# A nanobody against a Pseudomonas MobA-like protein

The target was a MobA-like NTP transferase domain-containing protein from Pseudomonas.

Target sequence: MFALVLAAGRSRRFDGDKRKALLPCGRTLLTACLETAGKVFTETGVVLREDDEVQTLGIPSKVTIIRCKHADLGMGHSLAAGIAAALNSSADAVAILLADMPWIEPQTLRDLARLADPQRIALPMHEGQRGHPVIIGRRFWPRLLALEGDQGAKALITNNPAFCDVMNCDDPGVLRDADTRSALAIACRQHLTAGRD

Starting nanobody, numbered sequentially along the chain: EVQLVESGGGLVQPGGSLTLSCAASGFTFETIFMAWYRQAPGKKRELVAGINDDGRTYYMDSVKGRFTISRDNAKNSVYLQMNSLRAEDTAVYYCAALDIVTNPKIYWGQGTLVTVSS

Predicted starting complex, target first:
């Protein structure tokens, strides 16, 4: 299984670089996402902008760096670059993680990973809402390679309902992101109050 | 038995052109994702270009605008037109097929050497 962390987006609504924002545990937001992915998945890659200074991002040494030249043109380009890297691996499914969602519990990721199938798609649901990550079998990777612009995996999921496995879970982290500094602070307080790391 | 046989490699000068061909047999060609990979000496193998059954394509950033992948379902063949070749394009080029119908594995050809040198 290949974990793909999409981290090439601009932090336009966040004061500063969201990837470098600190969590209460002292890790940056991006480092926390990558470390959680590394605990669950055998291979982890991160998609960055071509001009990113990697040393400043705290990326663990075993994480594959994937540069996307056209990341500013939209999420579809970042995802296509990441899938190309997964096709260079032996993996038969990819977990697509967002770098601004560090609160997903490792057990939730393990449970989703058990649903991984090279012919299918798996995703979590919490309180009636579909969340992240999405696990996409190799059957669908050629379609993701063709993505451009702002396209993500949403159209693939909505057009292939017969191939989707939805896992109900009690983990609100599958829906929790941080688009602003105030949203980050709120999410951190909620996570600490719940006794979660 | 799945077989992929590449041809068309050789020595070419910088700025030159070359066409690689891959003949496929042993599976239903028109439903398969076809691709070209390359491996330069001392480097990991990398995906260069791919083409879906519906004709949609992928290219790695360094070859966009210079390379064109195409397929001919009637001949069970895939092609890579390589233009404006550079020294860094020197590699063994592999035809590959992704079988998504029965077992999601990648089938590989034997490779064809492309050398770009003055």
């Amino acid at each position: 299984m290949f974990a793909l962390v999409l981290a090439a987006g601009r932090s336009r609504r966040f004061d500063g670089d969201k990837r470098k924002a600190l969590l209460p545990c002292g890790r940056t937001l991006l480092t926390a996402c990558l470390e959680t992915a590394g605990k669950v998945f055998t291979e982890t890659g991160v998609v960055l902008r071509e001009d990113d200074e990697v040393q400043t991002l705290g990326i663990p040494s075993k994480v594959t760096i994937i540069r996307c030249k056209h990341a500013d043109l939209g999420m579809g380009h970042s995802l296509a670059a990441g899938i190309a890297a997964a096709l260079n691996s032996s993996a038969d499914a990819v977990a697509i993680l967002l770098a601004d969602m560090p609160w997903i519990e490792p057990q939730t990721l393990r449970d989703l990973a058990r649903l991984a199938d090279p012919q299918r798609i798996a995703l979590p649901m919490h309180e009636g809402q579909r969340g992240h990550p999405v696990i996409i079998g190799r059957r669908f990777w050629p379609r993701l390679l063709a993505l451009e612009g702002d396209q993500g995996a949403k159209a693939l999921i909505t057009n292939n309902p017969a191939f989707c496995d939805v896992m109900n879970c009690d983990d609100p982290g599958v829906l929790r992101d941080a688009d602003t500094r105030s949203a980050l602070a709120i999410a951190c307080r909620q996570h600490l109050t719940a006794g979660r790391d | 038995e799945v077989q992929l046989v590449e041809s068309g490699g050789g020595l070419v000068q910088p700025g030159g052109s070359l066409t690689l061909s891959c003949a496929a047999s042993g599976f239903t060609f028109e439903t398969i994702f076809m691709a070209w990979y390359r491996q330069a000496p001392g480097k990991k193998r990398e995906l260069v270009a791919g083409i879906n059954d519906d004709g949609r394509t992928y290219y790695m950033d360094s070859v966009k605008g210079r390379f064109t992948i195409s397929r001919d379902n009637a001949k069970n063949s895939v092609y890579l037109q390589m233009n404006s070749l550079r020294a860094e394009d020197t590699a063994v080029y592999y035809c590959a097929a992704l079988d998504i119908v029965t077992n999601p594995k990648i089938y590989w050809g034997q490779g064809t050497l492309v050398t770009v040198s003055s």

All structures here were computed, and every effect on binding is a prediction drawn from them, not a measurement.

## CDR1 and CDR2 at the target's P142 helix

F33M, in CDR1, was predicted to be strongly deleterious. The phenylalanine had rested on target P142 and L145, and with methionine the nanobody could not be placed reliably. A flexible chain probably covers this nonpolar patch less well than a flat ring.

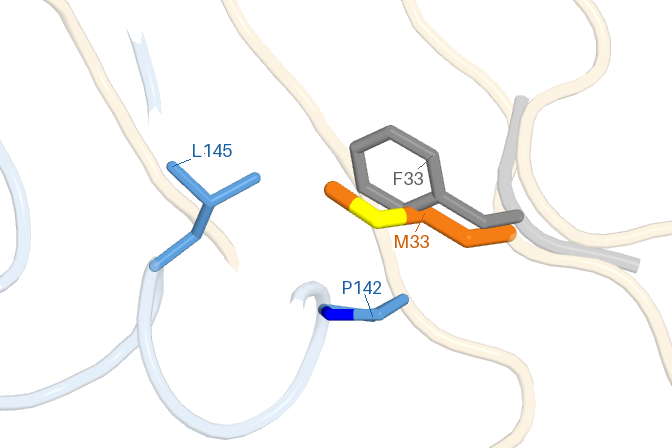
F33M beside target P142 and L145, with the old side chain gray, the new one orange and target residues blue. Only one of the repeated predictions is pictured each time, with dashes for its possible hydrogen bonds; the description keeps to bonds found in a majority of the models.

N52Q+D54Y, in CDR2, also fell far behind the starting design in silico. N52 had lain against target P142, hydrogen bonding to its backbone and to R143, while binder D54 only grazed that arginine. No dependable pose emerged to show which substitution did the damage.

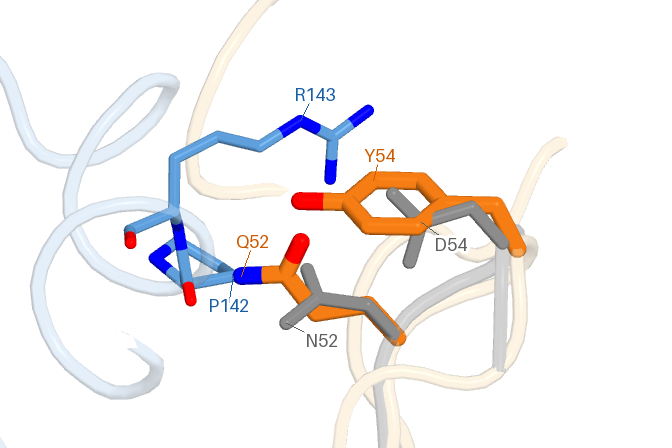
N52Q+D54Y laid onto the earlier design's pose, with target P142 and R143.

## Around target R138

With I106L the modelled interaction got stronger, making this the best design so far. In CDR3, I106 had brushed target L87 and R138, and the leucine brushed only L87. Such marginal contacts do not explain the gain.

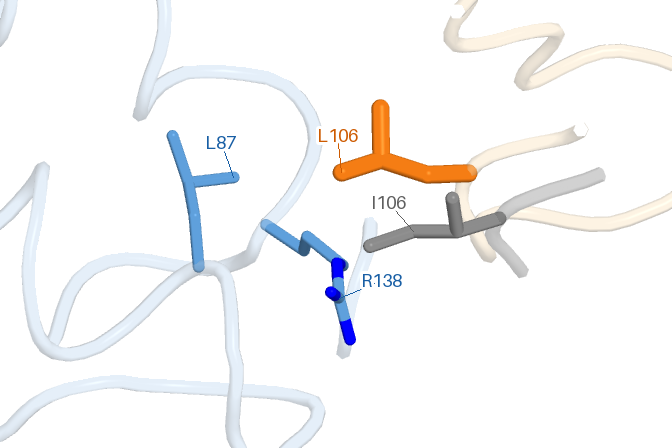
I106L with target L87 and R138.

I32F+P104G outperformed that design by a wide margin in silico, and both substitutions were carried forward. Binder position 32 had no consistent contact before or after. P104 had packed against target P118 and R138, whereas the glycine engaged R138 only through a backbone hydrogen bond. Nearby, binder I100 gained a backbone hydrogen bond to target R139 and packing on P142. Glycine may have freed CDR3 to settle more favorably, though a contribution from F32 cannot be excluded.

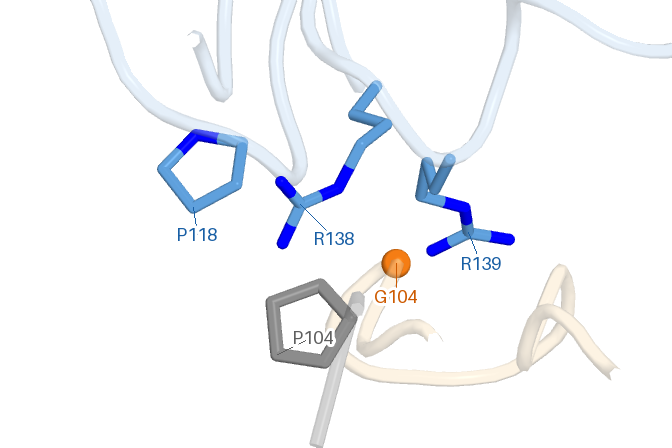
P104G with target P118, R138 and R139.

F33Y+L98Q made the modelled interaction much weaker. The tyrosine still covered target P142 and L145. The glutamine stayed on P142 but traded leucine's packing on target R138 for a hydrogen bond to its backbone. Meanwhile binder Y37, L47 and G104 lost their hydrogen bonds to target L87, N88 and R138, respectively, suggesting that added polarity in this nonpolar patch disturbed the wider fit.

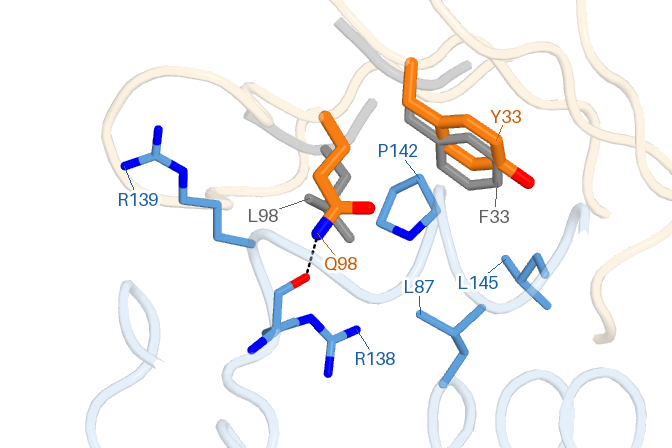
F33Y+L98Q with target L87, R138, R139, P142 and L145.

## The CDR2 face and the tip of CDR3

N52L+T102P underperformed badly in silico. Leucine exchanged the hydrogen bonds of N52 for packing on target P142, R143 and A146. T102 had skimmed target Q119 and R139, and the proline made a backbone hydrogen bond to Q119. These contacts offer no clear cause, although proline could have strained CDR3.

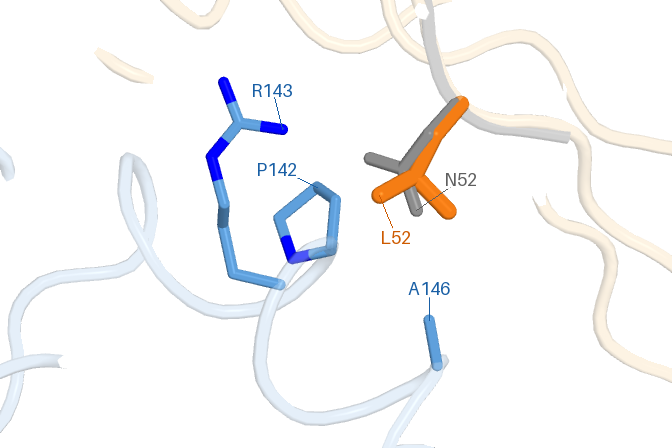
N52L with target P142, R143 and A146.

R56Y+Y58V was predicted to be highly deleterious. Y56 kept the contact with target A146 and removed a positive charge from beside target R143. Valine, however, reached only L145, where Y58 had spanned target A84 and L145. Binder L47 also left A84, and target R143 lost its hydrogen bond to N52 and salt bridge to D53. These losses plausibly outweighed any relief of repulsion.

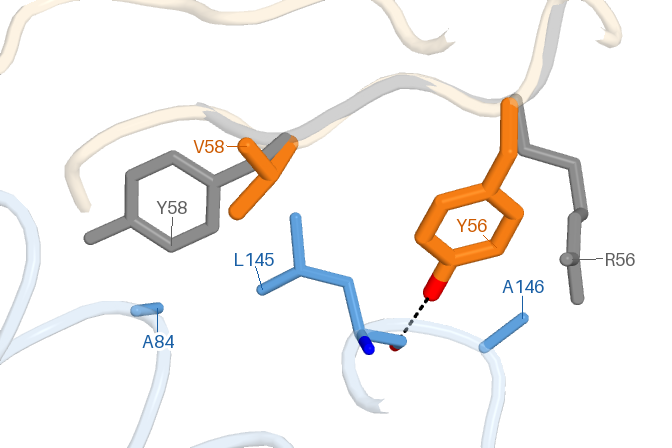
R56Y+Y58V with target A84, L145 and A146, the old binder laid onto the new pose.

For D53N+N103Q, the modelled interaction was far weaker, and the binding mode became uncertain. D53 had formed a salt bridge with target R143, while binder N103 lay at the fringe of target P118 and Q119. Losing the charge is a tempting explanation, but it was not tested alone.

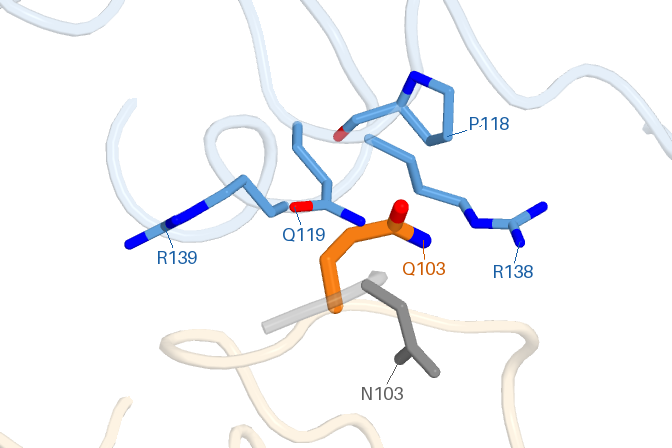
N103Q laid onto the earlier design's pose, with target P118, Q119, R138 and R139.

V101Y+G104D greatly underperformed the best design so far in silico. The backbone hydrogen bond from position 101 moved from target R139 to Q119, and aspartate lost glycine's bond to R138. New contacts appeared, including binder T102 with target Q119 and binder K64 with target H70, but binder L98 and I100 let go of R138 and R139. CDR3 seems to have shifted into a poorer arrangement, with no salt bridge from the aspartate to compensate.

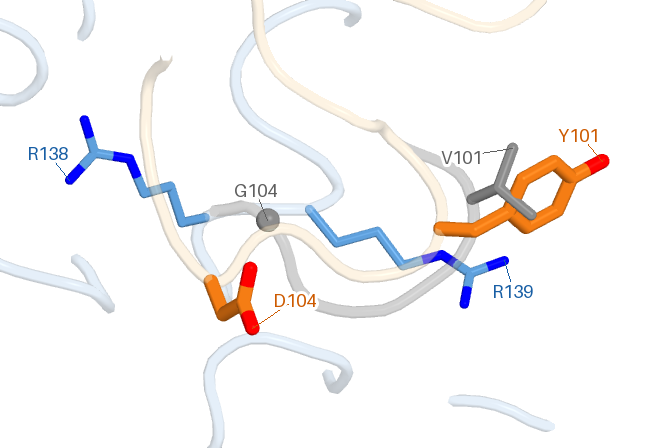
V101Y+G104D with target R138 and R139.

Y58N+T102Y weakened the modelled interaction. Like valine before it, asparagine kept target L145 but missed A84, and binder D61 also stopped packing on target K69. Position 102 remained peripheral, so the missing ring at 58 is the likelier cause.

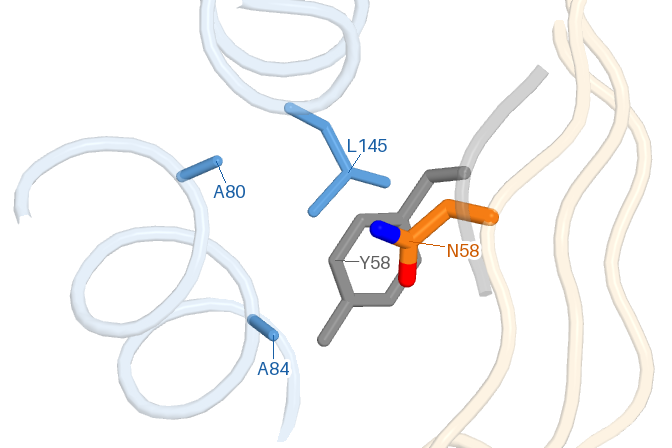
Y58N with target A80, A84 and L145.

The prediction for T57A+N103Y was strongly deleterious. Neither residue at 57 held a lasting contact, and tyrosine at 103 merely grazed target P118 and Q119, as asparagine had. The contacts leave this result unexplained.

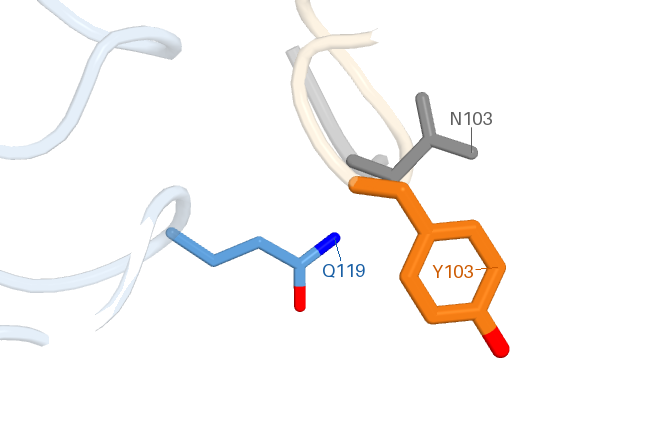
N103Y with target Q119.

N52L+N103T was predicted to be beneficial and became the best design so far. Leucine again replaced hydrogen bonds with packing across target P142, R143 and A146, while threonine stayed at the edge of P118 and Q119. A nonpolar side chain could suit this surface of proline, alanine and arginine's aliphatic stem. The contrast with N52L+T102P points toward the proline as the earlier problem, though the present gain cannot be divided between L52 and T103.

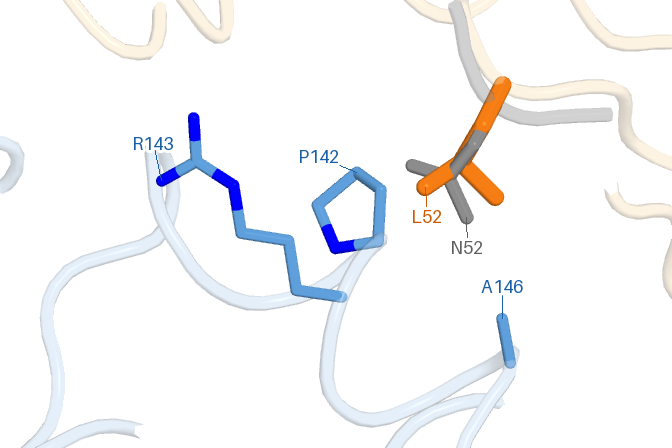
N52L against target P142, R143 and A146.

I100E came out about neutral in the prediction, and isoleucine was retained. Glutamate preserved both the backbone hydrogen bond to target R139 and the packing on P142, so the main chain may matter most here. A negative charge near the target's arginines brought no evident benefit.

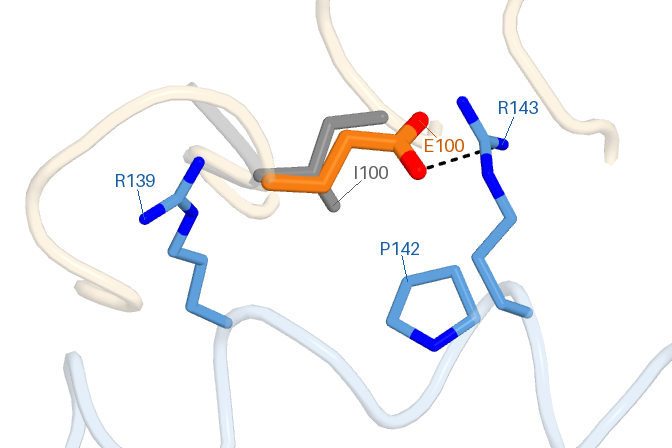
I100E with target R139, P142 and R143.

With R56Y+G104E, the modelled interaction got much weaker, and no trustworthy pose remained. R56 had rested on target A146, and the G104 backbone had bonded to target R138. Both variants with an acid at 104 fared poorly, but so did both with tyrosine at 56, leaving either substitution suspect.

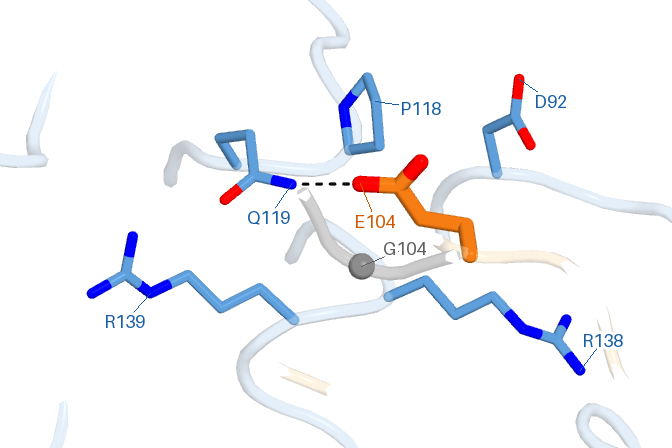
G104E with target D92, P118, Q119, R138 and R139.

T103V underperformed sharply in silico. Both side chains made only glancing contact with target P118 and Q119, although binder R56 now approached the like charge of target R143. Since valine is nearly threonine's shape, the hydroxyl may help by staying solvated or supporting the loop. Polarity alone may not suffice, as variants carrying glutamine or tyrosine here had also done badly.

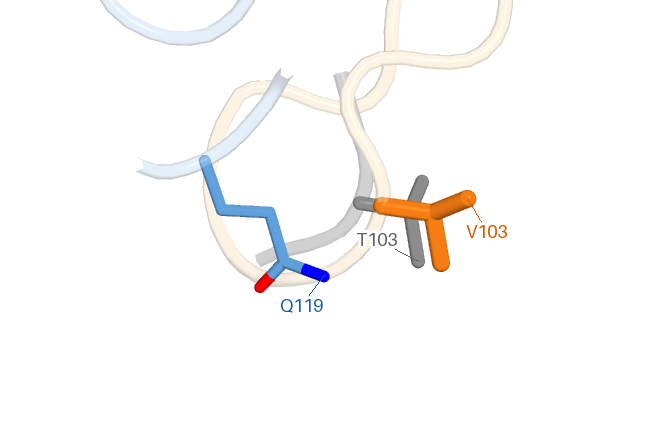
T103V with target Q119.

## The side chains surrounding target P142

L52S+L98I was predicted to be deleterious. Serine gave up the packing of L52 on target P142, R143 and A146. Isoleucine only skimmed target L87, R138 and P142, where L98 had sat against the latter two. Shortening one side chain and moving the branch of the other probably loosened the enclosure of P142.

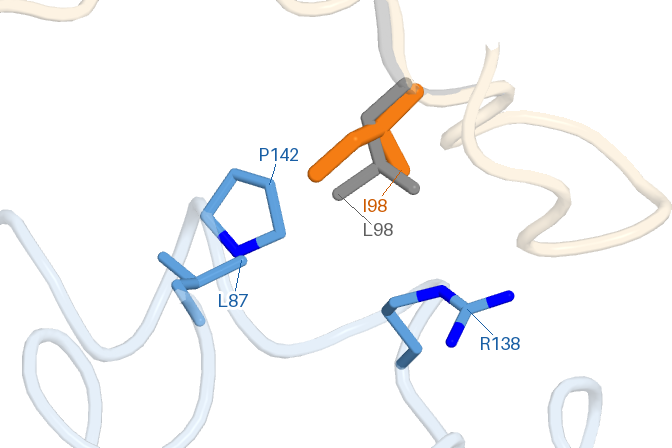
L98I with target L87, R138 and P142.

F33L+T102L left the modelled interaction far weaker, without a well-defined pose. T102 had only brushed target Q119 and R139, whereas F33 had covered P142 and L145. Given the result for F33M, loss of the ring is the more plausible cause.

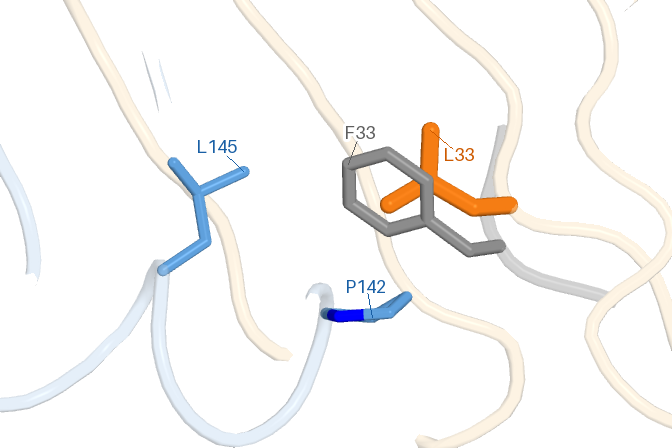
F33L with target P142 and L145.

F33L+T103H likewise underperformed heavily in silico and could not be positioned with confidence. It removed the same ring from target P142 and L145, but also replaced the threonine near P118 and Q119 that had already proved sensitive. Either change could have contributed.

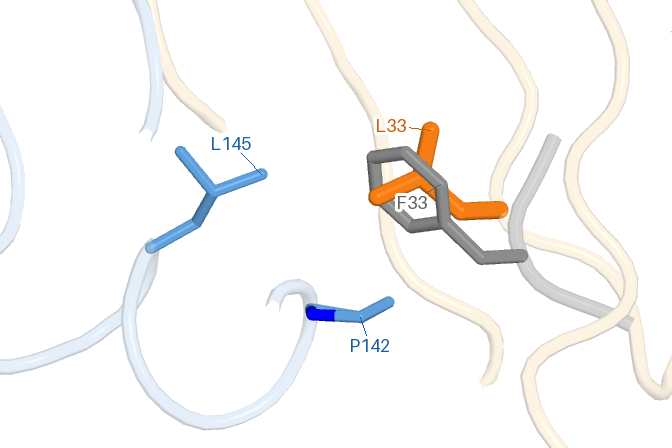
F33L beside target P142 and L145.

## The interface as a whole

The best design overall carried I32F+N52L+N103T+P104G+I106L. It far outperformed the start in silico, with a confidently predicted interface.

Final sequence: EVQLVESGGGLVQPGGSLTLSCAASGFTFETFFMAWYRQAPGKKRELVAGILDDGRTYYMDSVKGRFTISRDNAKNSVYLQMNSLRAEDTAVYYCAALDIVTTGKLYWGQGTLVTVSS

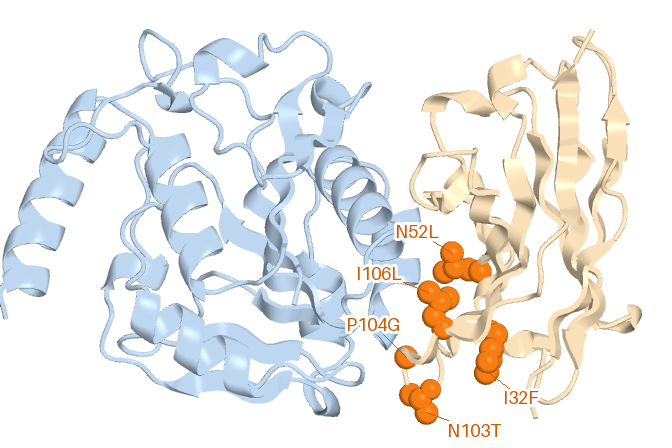
The final complex, with the target pale blue, the binder pale orange and side chains that differ from the start as orange spheres.

The predictions favor a binder that surrounds target P142 with nonpolar side chains: phenylalanine at 33 and leucines at 52 and 98, joined by position 100, where isoleucine and glutamate served about equally. Binder Y58 extends this surface across target A84 and L145, and R56 rests on A146. Framework Y37 and L47, never varied, cover target L87 and its neighbors.

Target R138 and R139 take hydrogen bonds from the CDR3 backbone at 100, 101 and 104, so loop shape appears to matter more there than opposite charge. The models favor threonine at 103, leucine at 106 and glycine at 104, the last introduced together with F32.

The clearest things to avoid are methionine at 33 and valine at 103, each predicted to be strongly deleterious alone. Paired substitutions argue more tentatively against other replacements of F33 or L98, smaller residues at 58, neutralizing D53, tyrosine at 56, proline at 102 and acids at 104.